# An antibody Fv against a Parcubacteria plasmid stabilization protein

The surface we are looking at is mostly helix, with a short strand and some loop at its edges. Exposed leucines run across it, flanked by acidic and basic side chains. It belongs to a plasmid stabilization protein from the Parcubacteria group, and our sequence may be just one domain of that protein.

Here is the target: MNVQYREKALAQLLKLSLTERKRILDKIDFFAEQEQPLDFAKRLTGHESYRFRIGNYRAIFDIEEGEIVVLLVVKREGAYRNL

And here is the starting antibody Fv: VH: DVQLQESGPSLVKPSQTLSLTCSVTGDSISSGFWSWIRKFPGNRLEYMGYVFHSGGADYNPSLKSRISITRDTSKNQYYLDLNSVTTEDTATYYCANNGFAYWGQGTLVTVSA VL: DIVLTQSPATLSVTPGNSVSLSCRASQSVSSMLHWYQQKSHESPRLLIKAVSYRASGIPSRFSGSGSGTDFTLSINSVETEDFGMYFCQQSYSLPLTFGGGTKLEIK

Backbone model:
Amino acid sequence: MNVQYREKALAQLLKLSLTERKRILDKIDFFAEQEQPLDFAKRLTGHESYRFRIGNYRAIFDIEEGEIVVLLVVKREGAYRNL
Amino acid sequence: DVQLQESGPSLVKPSQTLSLTCSVTGDSISSGFWSWIRKFPGNRLEYMGYVFHSGGADYNPSLKSRISITRDTSKNQYYLDLNSVTTEDTATYYCANNGFAYWGQGTLVTVSA
Amino acid sequence: DIVLTQSPATLSVTPGNSVSLSCRASQSVSSMLHWYQQKSHESPRLLIKAVSYRASGIPSRFSGSGSGTDFTLSINSVETEDFGMYFCQQSYSLPLTFGGGTKLEIK
């Protein structure tokens, strides 16, 4: 499954250390390459979006035209403030 | 508007330490990453490393034994120290902000006896 | 280190025509691929961040595409001010690396 990043998610990734950034990017790519990527995700309660859990981070995403579209990349305490 | 300006010597002798300053206006170095990049003769760009807002730094492994990038948040400046230079360190040195949207004008440093 | 290979090394074009510049990574860089313009005696100028997002103030004739290992910078209707060097750069893995550049020159 292809992965796209919205500008806000990219800005959040660019603020992270290179080690944390690479870990998050690699995990998202790993999930997207699985036969059933959503098996690694949870749907947000009361929202159309999903999340991947990556250590202390959450990647909030939608499915658009068969692609994973990452909207936010935040620490778990901040994940709900941006929704 | 963010502005970065390199300052330091234009000529350094082999085996000495190259020391440069980047002065930043229009943004605080207390947040984000602040980088040094150099351009060799022949248009090859090399990323040298950065200092993170907490004071930690990460370096290009090829330079790790010789490089130090530090900061002074009270002066809104960050610094490059490159030890034991050779003529192969002759380059134009740039400072740049996180995301590389803003670059200094560059300073040519020549390493020559 | 991730090697970025840019092609062609030199591209000659008549103003008004369109061109595409290639950047190939030795391994996946995800979406962490950026494009810069550098004119003689100037600092690099960020054009495109993260494959396809134009930086502030960049004309819409510049666009980027690609994923993983293969990336393209497109310039529609080249203007005389566009001549100069173009570099790709990855921010996926340390050390950050740049491509060798493509020189865009007047035909």

Every structure and binding outcome here comes from computer prediction, not measurement. Residues are numbered sequentially along each chain, with no antibody numbering scheme. Binder residues are marked heavy-chain or light-chain, and the residues they contact are the target's. Each variant is compared with the template, the best design so far.

## The light chain along the target's charged helix

We begin with light-chain S91Q in CDR-L3, where the serine's backbone hydrogen-bonds to Arg21. Here's the takeaway: predicted binding improves, and this variant becomes the template.

Gln91 keeps that backbone bond, and the changes appear elsewhere. Light-chain Ser30 gains a hydrogen bond to Asp29, light-chain Tyr53 settles against Tyr5, and heavy-chain Phe52 meets Ser17, while heavy-chain Phe33 eases off Leu16 and Ser17. Perhaps the longer side chain adjusts how the Fv sits, but its own contacts don't explain the gain.

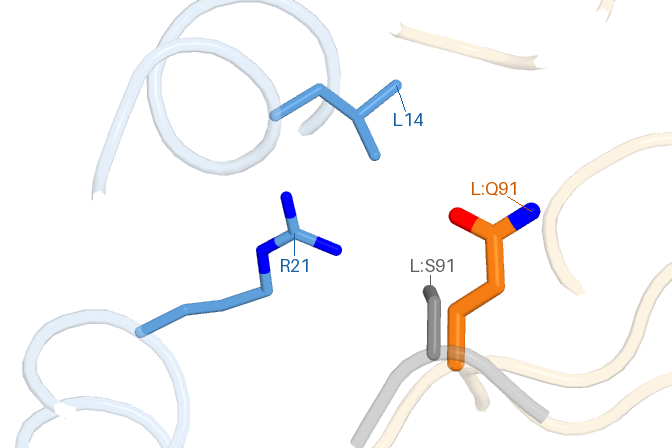
Light-chain S91Q near target Leu14 and Arg21, with the old side chain gray, the new one orange and target residues blue. Dashes in these pictures mark polar contacts in a single prediction; the text goes by what most predictions agree on, which may be fewer bonds.

Next is light-chain S30N in CDR-L1, replacing the serine that now bonds to Asp29. In its presence, predicted binding appears unaffected, so the template stays. Asparagine makes the same hydrogen bond, which suggests that either small donor suits this carboxylate.

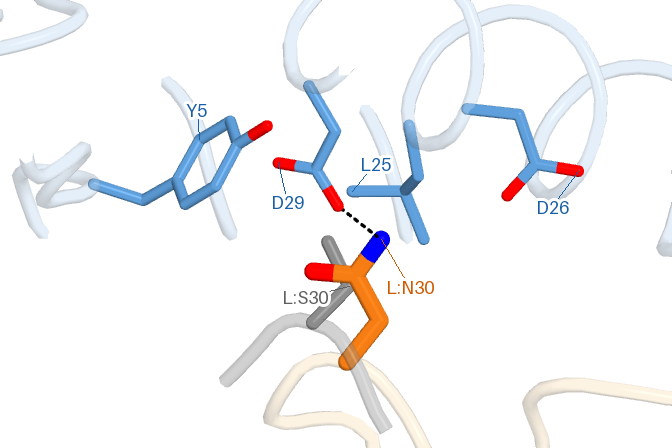
Light-chain S30N with target Tyr5, Leu25, Asp26 and Asp29.

## Both chains around the central leucines

Now we pair heavy-chain G99V + light-chain Y92M. The glycine, in CDR-H3, only grazes Leu14. The tyrosine, in CDR-L3, lies across Lys22, Leu25 and Asp26 and hydrogen-bonds to that aspartate. With this pair, the model suggests, the binder may well bind less avidly.

Val99 does reach Leu14, but Met92 holds only Leu25, and the light-chain Ser30 bond to Asp29 disappears. Methionine has neither a broad ring nor a hydroxyl, a plausible cost, although the valine could share the blame.

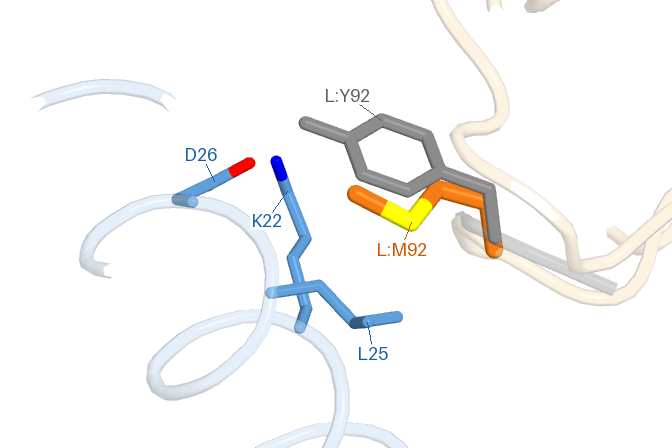
Light-chain Y92M with target Lys22, Leu25 and Asp26.

Consider heavy-chain Y50L + light-chain Y92K. The first tyrosine, in CDR-H2, rests on Leu18, and the second again spans Lys22, Leu25 and Asp26. The forecast for this pair on the target: probable impairment.

Leu50 scarcely reaches Leu18. Lys92 touches Leu25 and forms salt bridges with Asp26 and Asp29, but gives up Lys22. Exposed salt bridges compete with water and may not repay lost ring contact, though this variant cannot separate the two replacements.

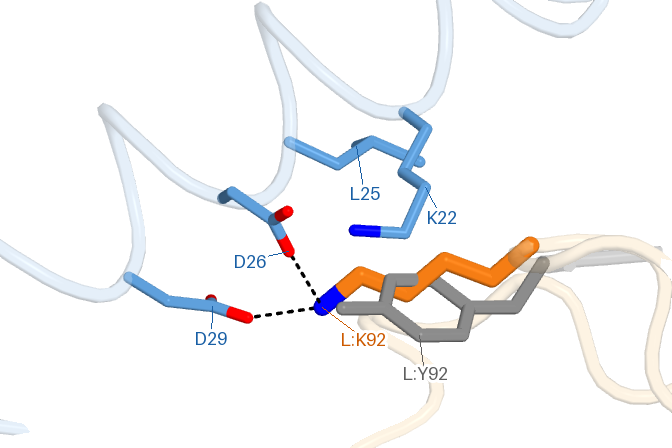
Light-chain Y92K with target Lys22, Leu25, Asp26 and Asp29.

Then comes light-chain S30R + L96W, replacing the Asp29 partner and a CDR-L3 leucine that sits against Leu18. Here's the takeaway: predicted binding deteriorates sharply.

No reliable bound arrangement emerges, so we have no new contacts to read. Both side chains grow considerably, and crowding is a reasonable guess, but either could be responsible.

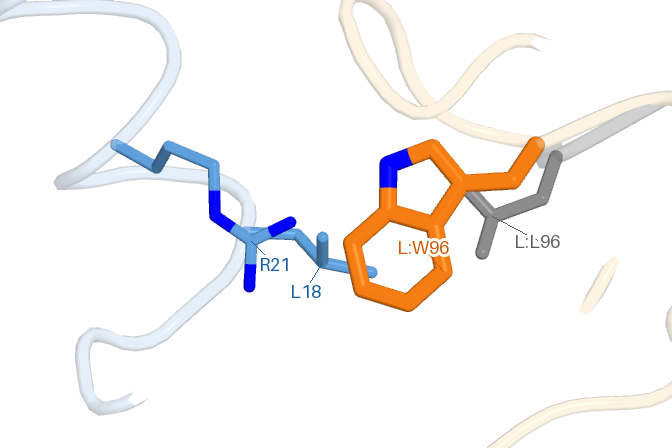
Light-chain L96W laid onto the template's pose, with target Leu18 and Arg21.

## The heavy chain at the target's loop

We turn to heavy-chain F33N in CDR-H1, where the ring just brushes Leu14, Leu16 and Arg21. In the presence of F33N, modelled binding appears unchanged, and we keep the template.

Asn33 hydrogen-bonds to the backbone of Leu14 and Leu16, and heavy-chain Tyr50 to that of Leu18, while heavy-chain Phe52 leaves Ser17. An amide suits exposed backbone, but the new bonds may only balance the cost of shedding water and losing the ring.

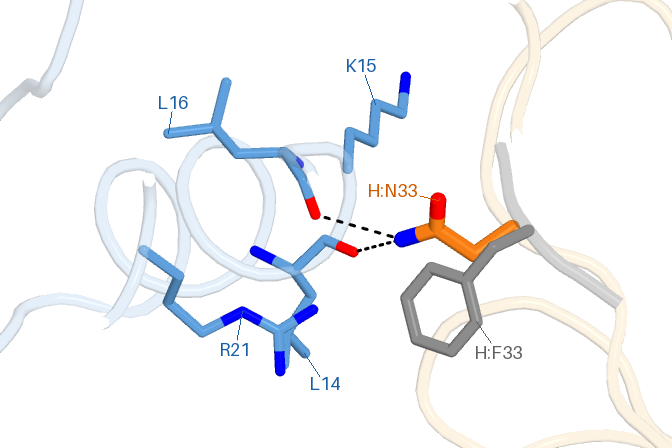
Heavy-chain F33N with target Leu14, Lys15, Leu16 and Arg21.

Take heavy-chain F33T + light-chain S93A. The phenylalanine has those same glancing contacts, and the CDR-L3 serine leans on Lys22. With these two, the binder may well bind less avidly, by the prediction.

Ala93 still meets Lys22, whereas Thr33 only skims Leu16. Threonine offers neither phenylalanine's bulk nor asparagine's backbone bonds, which makes it the likelier cause, though it is not tested alone.

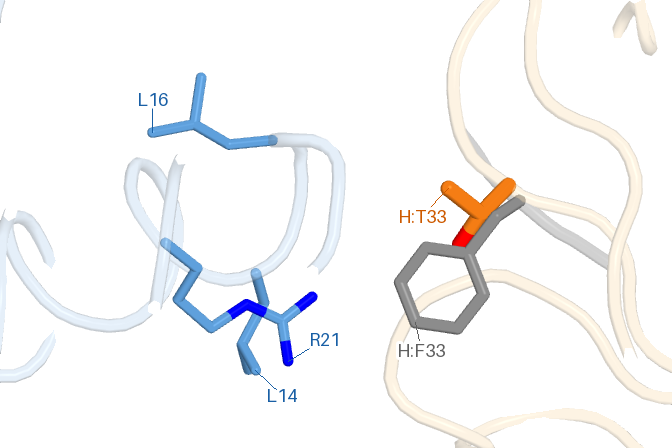
Heavy-chain F33T with target Leu14, Leu16 and Arg21.

Now heavy-chain G99R, at the glycine that lies just within reach of Leu14. The computed verdict on the target: probable impairment, and a large one.

The model cannot place this complex with confidence. A long, charged side chain may simply not fit here, and the target's nearby Lys15 could add repulsion.

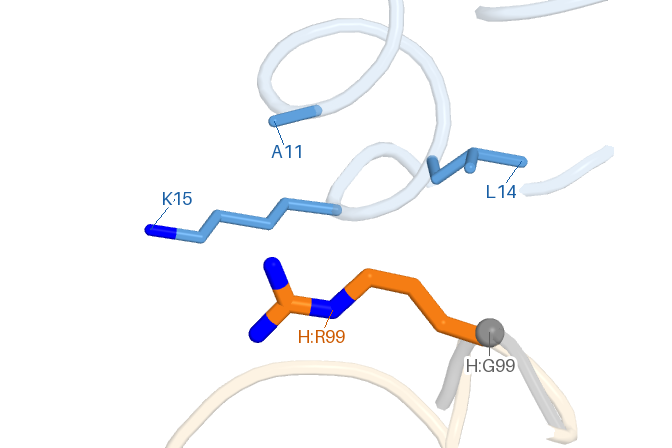
Heavy-chain G99R with target Ala11, Leu14 and Lys15.

Next, heavy-chain Y50E replaces the ring resting on Leu18. Here's the takeaway: predicted binding holds steady, and the template is unchanged.

Glu50 hardly touches Leu18 and heavy-chain Phe52 loses Ser17, but heavy-chain Phe33 moves against Lys15, Leu16 and Ser17. The tyrosine's contact seems dispensable, which shifts suspicion in the earlier Y50L + Y92K pair toward the lysine.

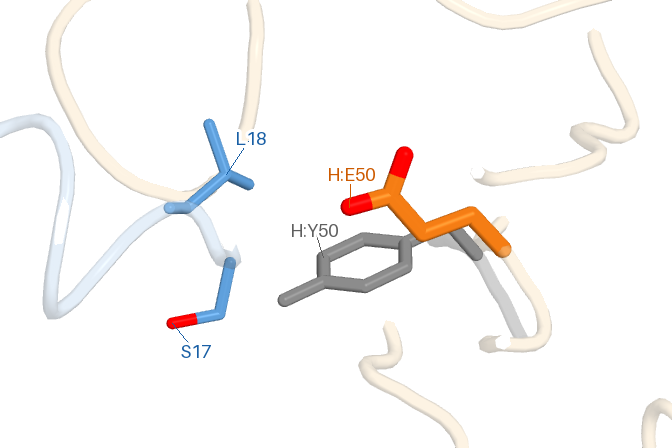
Heavy-chain Y50E with target Ser17 and Leu18.

## The target's N-terminal strand and the neighboring CDR loops

Our next variant is light-chain S31I + Y53F. Ser31, in CDR-L1, makes faint contact with Val3 and Tyr5. Tyr53, in CDR-L2, lies against Tyr5 and Leu10 and hydrogen-bonds to the Tyr5 backbone. In the presence of this pair, predicted binding appears greatly enhanced. It becomes the template, carrying S91Q along.

Ile31 now presses against Tyr5, and Phe53 covers Arg6, Glu7 and Leu10. Light-chain Met32 gains Leu14 and Arg21. The backbone bond is gone, as are the salt bridge from light-chain Lys49 to Glu7 and the contact of light-chain Tyr92 with Leu25. Closer nonpolar fit apparently outweighs those losses, but we cannot credit either replacement alone.

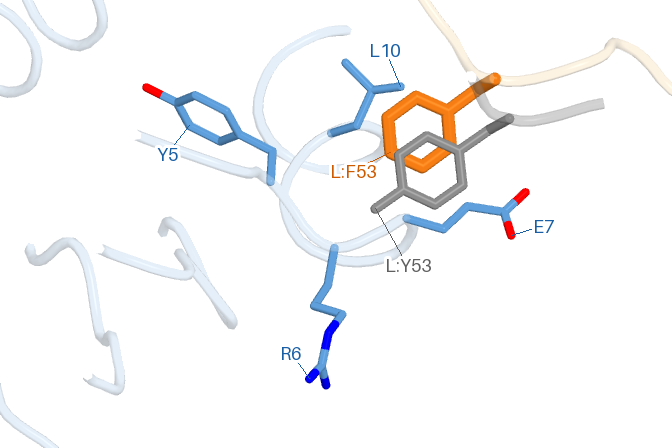
Light-chain Y53F with target Tyr5, Arg6, Glu7 and Leu10.

On this template we try light-chain S93A + L94H, whose original residues touch Lys22 and Leu18 respectively. With the pair, the binder is expected to bind much as before, and the template stays.

Both new side chains make only light contact. Heavy-chain Tyr50 loses Leu18 and heavy-chain Asn98 loses its bond to the Leu14 backbone, while light-chain Met32 picks up Leu13. This end of the interface seems forgiving.

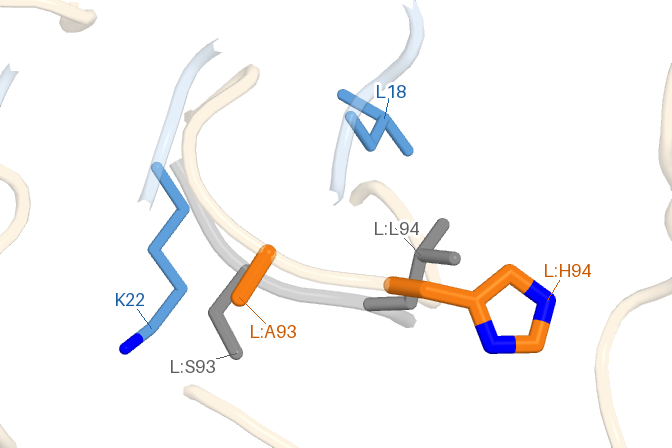
Light-chain S93A + L94H with target Leu18 and Lys22.

Now light-chain F53L, at the ring covering Arg6, Glu7 and Leu10. The prediction for F53L on the target: probable impairment, by a wide margin.

Leu53 retains only Glu7. Because this replacement comes alone, the lesson is fairly clean: being hydrophobic is not enough, and the reach and flat face of a ring probably matter.

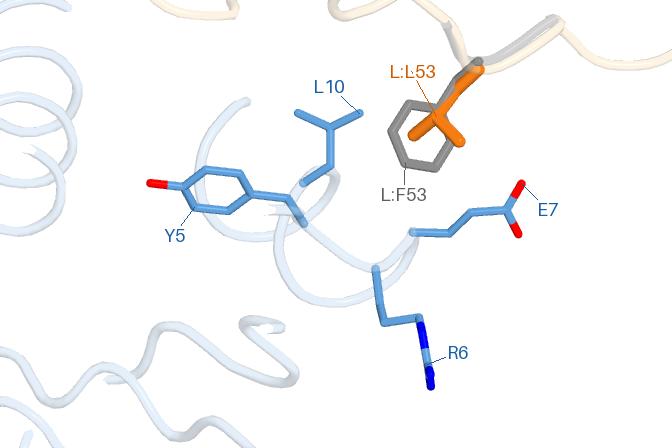
Light-chain F53L with target Tyr5, Arg6, Glu7 and Leu10.

## CDR-H3 and the light chain's second and third loops

We return to CDR-H3 with heavy-chain G99N. In this template the glycine has no consistent target contact. Here's the takeaway: computed binding holds steady, so glycine remains.

Asn99 finds no lasting partner either, and neighboring heavy-chain Asn98 loses its bond to the Leu14 backbone. The position evidently can accept a modest side chain, so arginine's trouble was probably its length or charge.

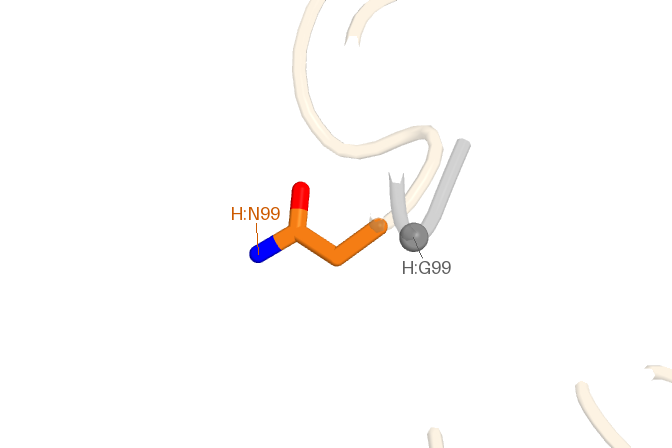
Heavy-chain G99N, with no target residue close enough to be drawn.

Consider light-chain F53H + Y92R. Phe53 covers Arg6, Glu7 and Leu10, while Tyr92 lies against Lys22 and Asp26 and bonds to the latter. In the presence of both replacements, predicted binding appears greatly diminished.

His53 hydrogen-bonds to Glu7 and keeps Leu10 but loses Arg6. Arg92 touches Leu25 and forms salt bridges with Asp26 and Asp29, while its Lys22 contact and the light-chain Ser30 bond to Asp29 vanish. Again, new polar links seem poor payment for a six-membered aromatic ring, though either site could drive the drop.

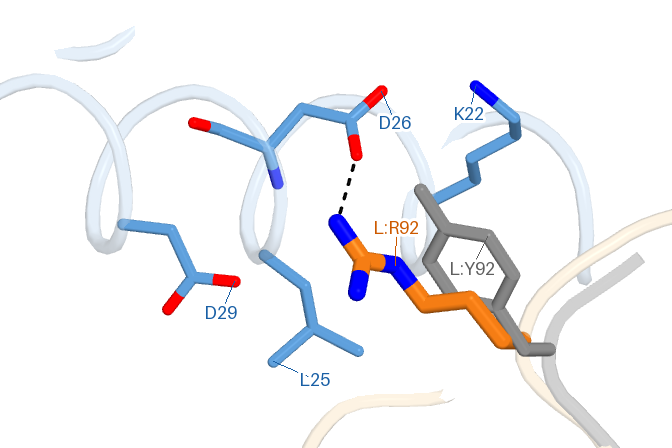
Light-chain Y92R with target Lys22, Leu25, Asp26 and Asp29.

Next is light-chain L96I, at the leucine sitting against Leu18. With L96I, the binder may well bind just as before, according to the model, and we keep the template.

Ile96 preserves the Leu18 contact, while heavy-chain Tyr50 loses it and heavy-chain Phe52 gains Leu16. A similarly sized aliphatic side chain seems to do the same job.

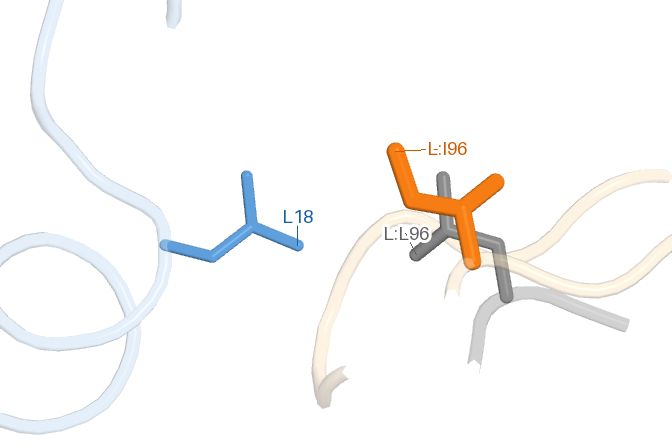
Light-chain L96I with target Leu18.

We also try light-chain S93A by itself, at the serine leaning on Lys22. The predicted effect on the target: a probable wash, leaving the template in place.

Ala93 only brushes Lys22, so the hydroxyl seems to contribute little. That supports threonine as the problem in F33T + S93A, although the template has changed since then.

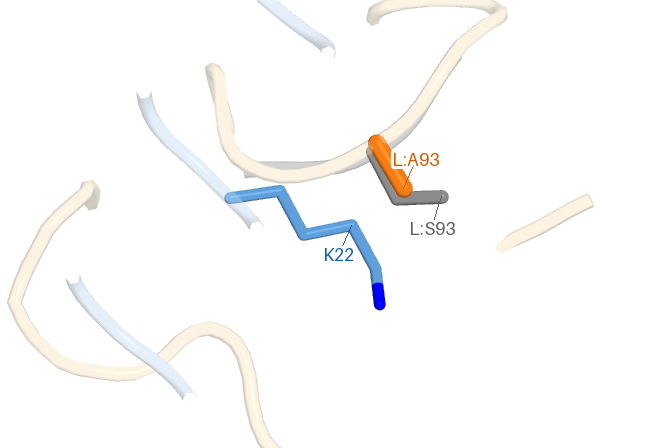
Light-chain S93A with target Lys22.

## The whole interface

The best design overall carries light-chain S31I + Y53F + S91Q, with the heavy chain unchanged. It is predicted to bind far better than the starting Fv, with moderate confidence in the modelled interface.

Here is its sequence: VH: DVQLQESGPSLVKPSQTLSLTCSVTGDSISSGFWSWIRKFPGNRLEYMGYVFHSGGADYNPSLKSRISITRDTSKNQYYLDLNSVTTEDTATYYCANNGFAYWGQGTLVTVSA VL: DIVLTQSPATLSVTPGNSVSLSCRASQSVSIMLHWYQQKSHESPRLLIKAVSFRASGIPSRFSGSGSGTDFTLSINSVETEDFGMYFCQQQYSLPLTFGGGTKLEIK

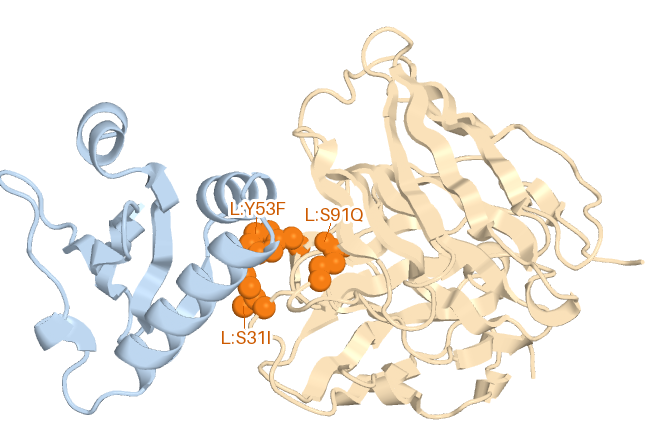
The final complex, with the target pale blue, the binder pale orange and the side chains that differ from the start as orange spheres.

So what does this target want? The predictions favor shape-matched, largely nonpolar contact from the light chain. The clearest case is light-chain Phe53 over Arg6, Glu7 and Leu10, accompanied by light-chain Ile31 against Tyr5. They also favor glutamine at light-chain 91 and keeping light-chain Tyr92 against Lys22 and Asp26. Light-chain 30 suits a small hydrogen-bond donor for Asp29, and light-chain 96 a medium aliphatic side chain for Leu18. Light-chain Met32 touches Leu14, Arg21 and Leu25 but is never varied.

There is more latitude at light-chain 93 and 94 and heavy-chain 50, and heavy-chain 33 accepts phenylalanine or asparagine. The predictions argue against leucine at light-chain 53 and arginine at heavy-chain 99. More tentatively, because the evidence comes from pairs, they discourage threonine at heavy-chain 33, enlarging light-chain 30 and 96 together, and trading the rings at light-chain 53 and 92 for extra hydrogen bonds or salt bridges.